# Substitutions in a minibinder against a putative DNA-binding protein

The target was a bacterial protein annotated as containing a putative DNA-binding domain, and the sequence used may represent just one domain.

Target sequence: MLDALIAPGGVDAAAIAAAVLPGPKLSASGCLAIYQRSYIQRLRTCLKEQFPASCHAIGGQLFADFADEYLRDCPSESHTLYELGKRFPQWIEDNRPDRDEPAERRETWIDFMVDLAGYERELYRLFDAPGHEGKPWPDTTADDEALILQPCLALVRHGYPVAWYYHEVRAERSPPFPAARPSSAVILRRDFLTHTYPITPQHHRFLSLMQQTMHVPTALEQVAAETGCDLEEVKRSWRDQVRGPWLEAGFFIERWALDASHSVV

Starting minibinder, 81 residues: SLEKVFEALEKYVEEGEDGLEELEDELEEYIEKIGGDEEVLEELVELVEESVDELTQDEIYRIILKFLYKFRKKNQKQQNQ

Here is the predicted structure of the unmutated complex.
């Protein structure tokens, strides 16, 4: 049997199937049906692997129904597994059965599912995204003028504590469905490890401005202006409470570190 | 709300028949909210009762979610036509 499977010169698919599967040769339509079922099952498995906490939250049966409908509604025009789940979080929101109902009749657990699937998609996206591995990281002596956000970082905001829920599921602790709680976080990759850091809404706004300005002093000034906070208080909070821990965590790189990496052969 | 349903389910699983009436009341209120009738409620309660001795609380909760989601999906389709 093994020699028939790997013999040089090729063995047709029907002969291999007869050697591996018991029984008579299948018809051409029967062989096609087997391959089509296997392909669909593979795609379902890939979605489940990309969204394990979402699958845990609603169970395998309902998740499989979501996956089947999603794959039918959003056929992969891209042939990569990386893009397979790209639209899944938005599909949950767009296809929820209570979409047109008043807020008091809408399902909060679907709001949770949209947030959770969105969080899982961001984790999956950042796993393969371009990053800063193997390149220099700043320490506390770095000049604020030189700091920019590292390339493999996502800002997220949710109505539910989905980062907590995800990590509880991954730790095999079977968390309960959580109550709504607005949450802001940074997801970043450093040294091939993904971390999630809870942040305040003010931190989230500052980091959003950093994405736009790429300049710490300018982002501090704009946060102060937008919030009506005293600029010197904002600068003091940055200097004394925020800067050190975030440098250590890997929020920032130095502007010129990208050039140094490109110069190394 | 489904939060109250989940709390009542916990009580039913822990206390048995003493918790069943509260669970049925919460399910009835929820089913009525989403446009279901007594036949839908009876079907869901039967599913839960058949499951309580063999399944975990989490598994029963997921059965409830699946049932309610499919019912609402069917209702939305009828309303949108």
């Amino acid at each position: 049997m093994l020699d028939a499977l790997i013999a040089p010169g090729g063995v047709d698919a029907a002969a291999i199937a007869a050697a591996v599967l018991p029984g008579p040769k299948l018809s051409a339509s029967g062989c096609l049906a087997i391959y089509q079922r296997s392909y669909i099952q593979r795609l379902r498995t890939c979605l489940k692997e990309q969204f394990p906490a979402s699958c845990h939250a609603i169970g395998g049966q309902l998740f499989a129904d979501f996956a089947d409908e999603y794959l039918r509604d959003c056929p992969s025009e891209s042939h990569t597994l990386y893009e397979l789940g790209k639209r899944f979080p938005q599909w949950i929101e767009d296809n929820r059965p209570d979409r047109d109902e008043p807020a008091e009749r809408r399902e909060t657990w679907i709001d949770f599912m949209v947030d959770l699937a969105g969080y899982e998609r961001e984790l999956y996206r950042l796993f393969d995204a371009p990053g800063h591995e193997g390149k220099p990281w700043p320490d506390t002596t770095a000049d604020d003028e030189a700091l920019i956000l590292q390339p493999c970082l996502a800002l997220v905001r949710h109505g539910y504590p989905v980062a907590w829920y995800y990590h509880e599921v991954r730790a095999e602790r079977s968390p309960p469905f959580p109550a709504a709680r607005p949450s802001s976080a940074v997801i970043l990759r450093r040294d091939f490890l993904t971390h999630t850091y809870p942040i305040t809404p003010q931190h989230h706004r500052f980091l959003s401005l950093m994405q736009q300005t790429m300049h710490v002093p300018t982002a501090l000034e704009q946060v102060a202006a937008e919030t009506g906070c005293d600029l010197e208080e904002v600068k003091r909070s940055w200097r004394d409470q925020v800067r050190g821990p975030w440098l250590e965590a890997g929020f920032f790189i130095e502007r010129w570190a990208l050039d140094a990496s490109h110069s190394v052969v | 709300s489904l939060e109250k349903v989940f709390e009542a389910l916990e009580k039913y699983v822990e206390e048995g028949e003493d918790g069943l009436e509260e669970l049925e009341d919460e399910l009835e209120e929820y089913i009525e909210k989403i446009g279901g009738d007594e036949e839908v409620l009876e079907e869901l309660v039967e599913l839960v009762e058949e499951s309580v001795d063999e399944l975990t609380q989490d598994e029963i909760y997921r059965i409830i979610l699946k049932f309610l989601y499919k019912f609402r999906k069917k209702n939305q389709k009828q309303q949108n036509q």

The site combined hydrophobic target residues (I58, L62, F66, P97, W109, I110 and F177) with acidic ones, including D65 and E107. The binder engaged it mainly through helix 4. All structures and effects described here were predicted by models, and none was checked by experiment.

## Y30M and K66Y

The first mutant, Y30M with K66Y, left predicted affinity essentially unchanged. Methionine in helix 2 gave up a hydrogen bond to target E107. Tyrosine in helix 4 still lay against target Q61 and L62, but hydrogen-bonded to D65 instead of Q61. The starting design was retained.

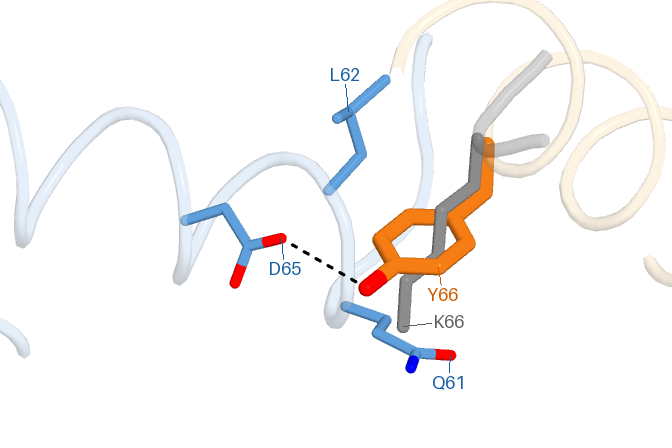
K66Y beside target Q61, L62 and D65, with the old side chain gray, the new one orange and target residues blue. Each close-up shows one of several predicted models, with close polar atoms joined by dashes; only those that persist from model to model count as bonds in the text.

## R72Q and Q79K

Predicted affinity fell with R72Q and Q79K, both in helix 4. Glutamine kept contact with target P97 but lost arginine's salt bridge to E107 and hydrogen bond to the R105 backbone. Position 79 only grazed target E101 in either form, so position 72 was the likelier cause.

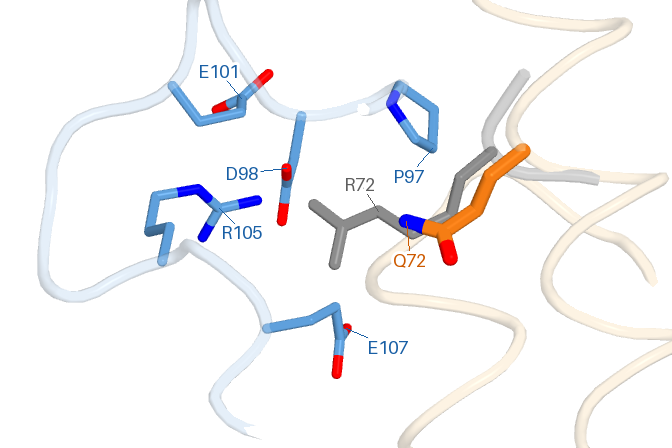
R72Q with target P97, R105 and E107.

## Q76N

Q76N was predicted to be harmless, but was not kept. The shorter amide lost its packing and backbone hydrogen bond with target P97, suggesting that these contacts near the end of helix 4 contributed little.

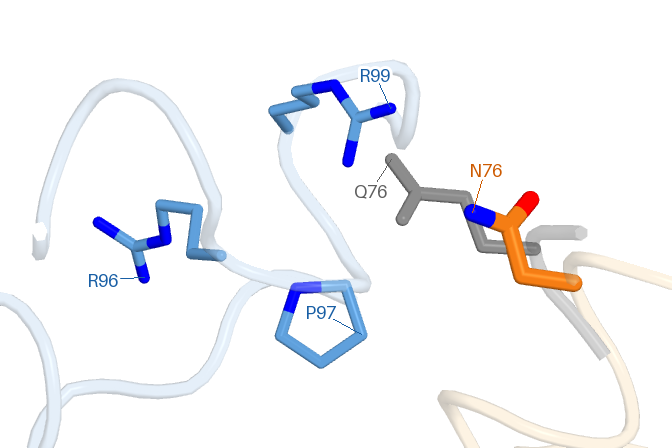
Q76N near target R96, P97 and R99.

## R62K and L65Q

The mutant carrying R62K and L65Q scored about level with the starting design, which stayed in place. Lysine preserved contact with target I58, G59 and the H56 backbone, losing the hydrogen bond to the H56 side chain. Glutamine largely relinquished leucine's packing against target I58 and W109. The contacts did not explain this tolerance.

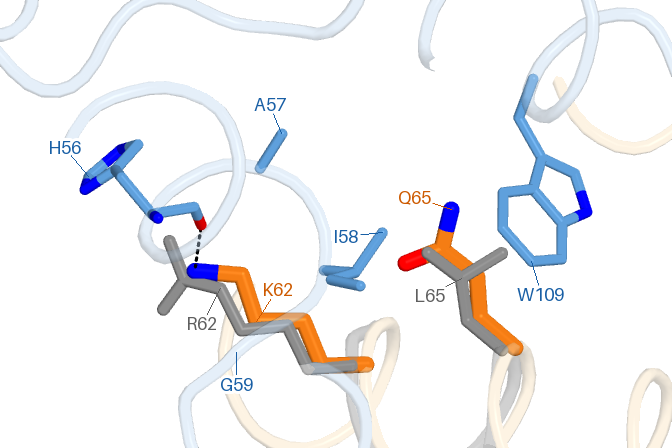
R62K and L65Q with target H56, I58, G59 and W109.

## R72V and Q76Y

Predicted affinity was far lower with R72V and Q76Y. Both new side chains rested on target P97, but the salt bridge to E107 and the hydrogen bonds to the R105 and P97 backbones disappeared. Since Q76N had shed the P97 bond harmlessly, the small valine or the bulky tyrosine seemed more likely responsible.

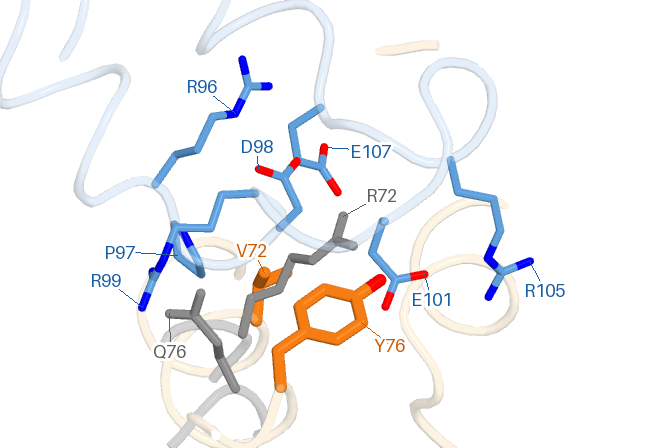
R72V and Q76Y with target P97, R105 and E107.

## K66R

K66R raised predicted affinity and gave the best design so far. Arginine retained lysine's contacts with target Q61 and L62 and added a salt bridge to D65, while binder K70 lost its own bridge to that aspartate. The longer side chain plausibly allowed one residue to engage both polar partners.

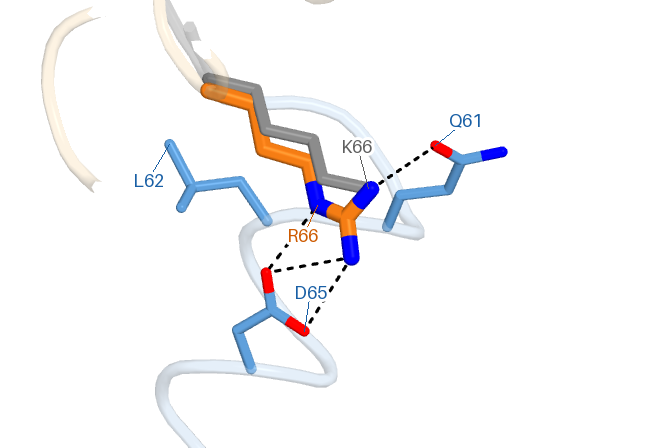
K66R beside target Q61, L62 and D65.

## Y69W

Adding Y69W made no appreciable difference to the score, and it was set aside. Tyrosine in helix 4 already sat among target L62, F66, P97, W109 and I110. Tryptophan kept these contacts and reached R96, so the patch apparently accommodated either aromatic residue.

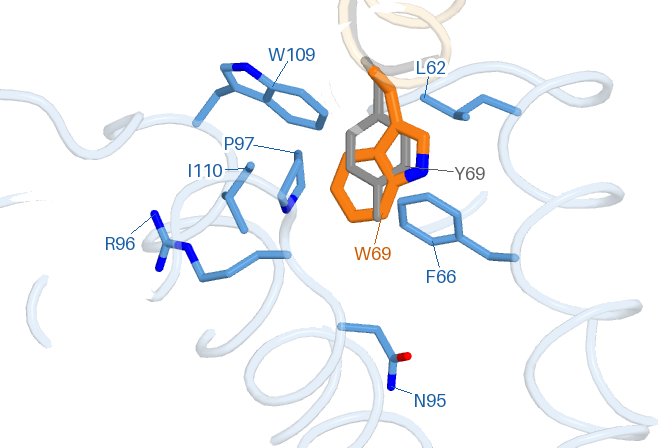
Y69W among target L62, F66, R96, P97, W109 and I110.

## L65N

L65N was predicted to be very harmful. Leucine had packed against target W109 and F177, whereas asparagine scarcely reached W109. Polarity alone was an incomplete explanation, because glutamine had been tolerated in an earlier background. Asparagine's shorter reach and poorer helix propensity may have mattered.

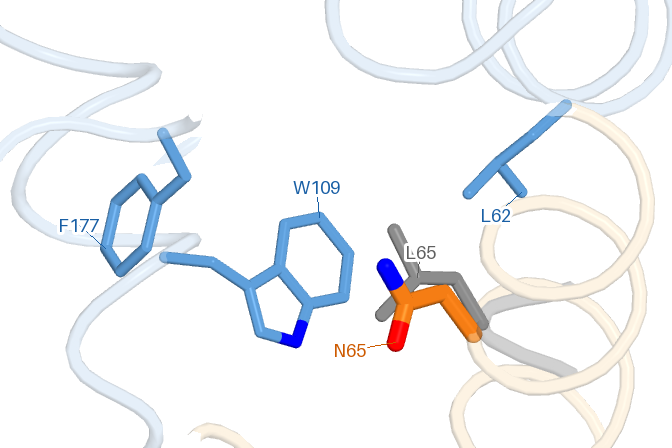
L65N with target L62, W109 and F177.

## Y61R and R72W

Together, Y61R and R72W were superior by the score, and both were carried forward. Tryptophan exchanged the salt bridge with target E107 for broader packing across P97, D98 and E107. Position 61, also in helix 4, lost contact with target F177, which binder L2 and F6 now met, and binder Y30 gained a hydrogen bond to target W109. The extra packing may have outweighed the losses, but neither substitution could be credited alone.

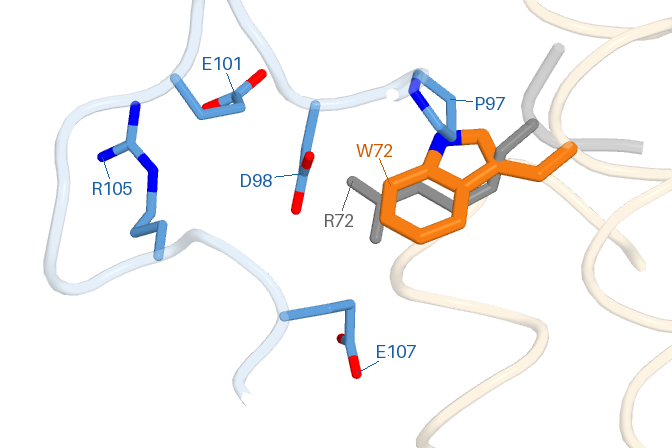
R72W with target P97, D98 and E107.

## D18E and R66I

With D18E and R66I, predicted affinity dropped below that of the best design so far. Position 18 in helix 2 made no lasting target contact in either form. Isoleucine still touched target Q61 and L62 but could supply neither the Q61 hydrogen bond nor the D65 salt bridge, which probably explained the decline.

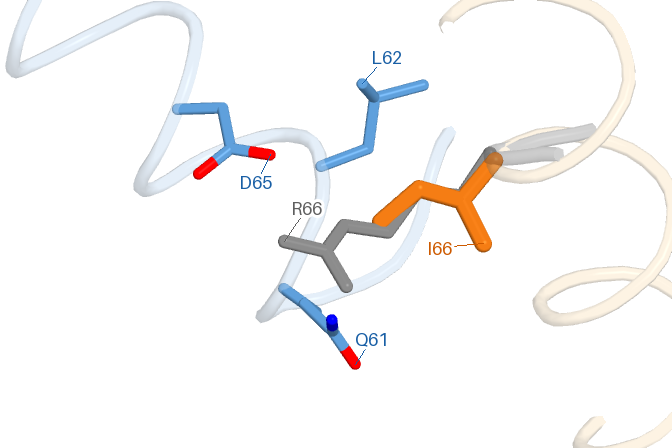
R66I beside target Q61, L62 and D65.

## L65F and Y69I

The L65F and Y69I mutant was far inferior by the score. The original pair had covered target I58, L62, F66, P97, W109 and F177, but the mutant could not be placed reliably, leaving its contacts unknown. Both replacements were hydrophobic, which suggested that shape mattered at one or both positions.

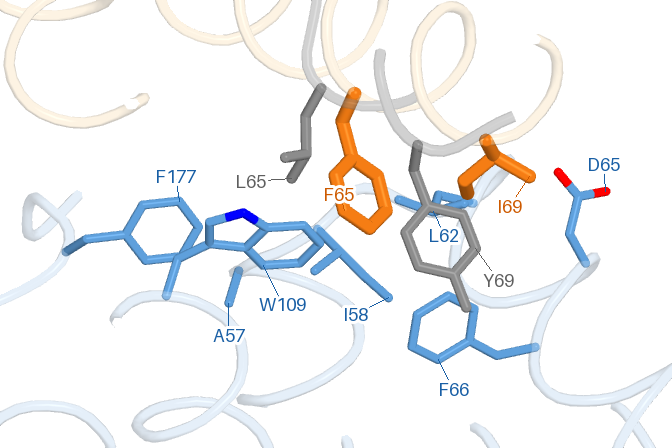
L65F and Y69I, laid onto the earlier design's pose, with target I58, L62, F66, W109 and F177.

## D58L and Y69W

Predicted affinity rose with D58L and Y69W, and both were adopted. Leucine in helix 4 lost a hydrogen bond to target S174 and only skimmed the surface. Tryptophan restored contact with target I110, which tyrosine had lost in the Y61R and R72W mutant, and binder Q76 gained a hydrogen bond to target R99. Because Y69W had been neutral earlier, the gain could have reflected the new background, D58L or both.

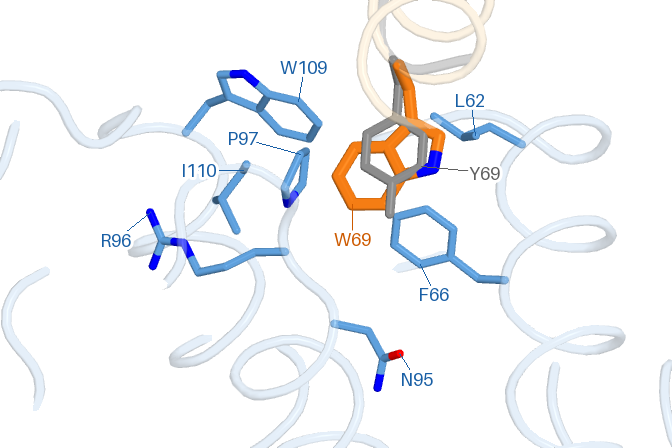
Y69W with target L62, F66, P97, W109 and I110.

## K33E and W72R

K33E with the reversion W72R was predicted to be harmful. Lysine in helix 2 had formed a salt bridge with target E107 and a hydrogen bond to the R105 backbone, and glutamate lost both. Arginine took over these bonds but lacked tryptophan's packing against D98 and E107. Binder L2 also lost target F177, and binder Y30 its bond to target W109. Reduced packing or an added acid near E107 could have been responsible.

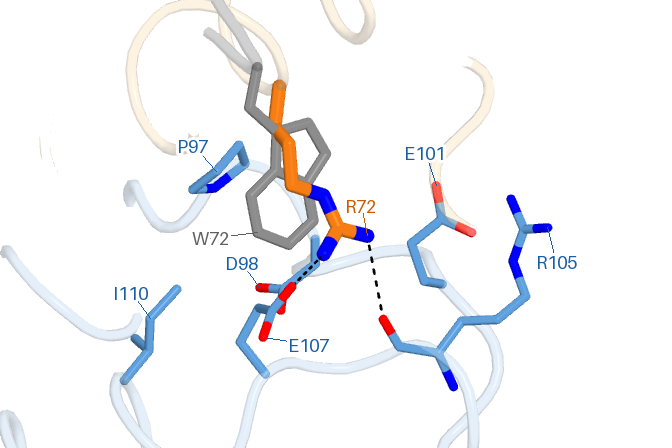
W72R with target P97, D98, R105 and E107.

## L2P and K33R

Combining L2P and K33R lowered predicted affinity. Proline in helix 1 kept contact with target W109 but not F177, while arginine preserved the salt bridge to target E107 without the R105 backbone bond. Either loss may have contributed.

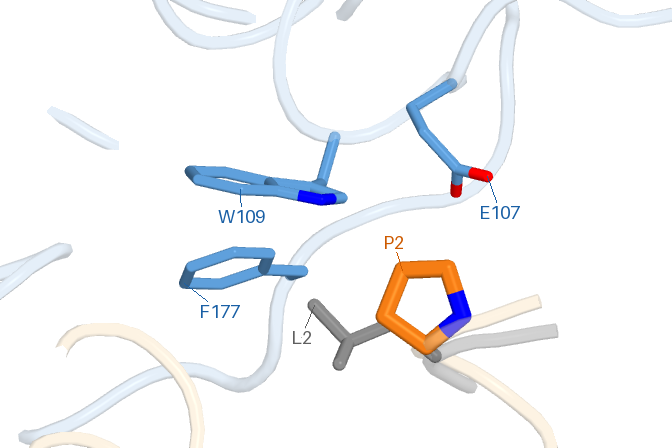
L2P near target E107, W109 and F177.

## What the predictions favored

The best design overall carried D58L, Y61R, K66R, Y69W and R72W. Its predicted affinity was far higher than the starting design's, and its interface was modelled with confidence.

Final sequence: SLEKVFEALEKYVEEGEDGLEELEDELEEYIEKIGGDEEVLEELVELVEESVDELTQLEIRRIILRFLWKFWKKNQKQQNQ

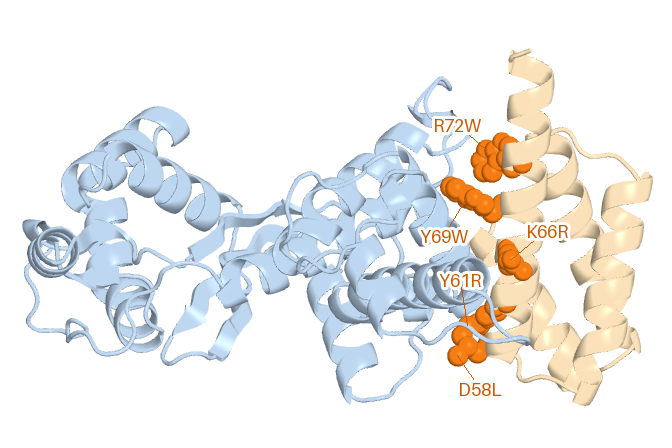
The final complex, with the target pale blue, the binder pale orange and substituted side chains as orange spheres.

The predictions favored a helix 4 presenting leucine at 65 and a large aromatic residue at 69 to the target's hydrophobic patch, with arginine at 66 reaching target Q61 and D65. Tryptophan at 72, introduced with Y61R, covered target P97, D98 and E107. Around this core, binder L2 and F6 met target F177, and binder Y30 and K33 engaged target E107. Binder positions 62 and 76 tolerated conservative changes.

The predictions argued against asparagine at 65. On the less direct evidence of paired substitutions, they also disfavored smaller neutral residues at 72, isoleucine at 66, phenylalanine at 65 with isoleucine at 69, proline at 2, and replacement of lysine at 33.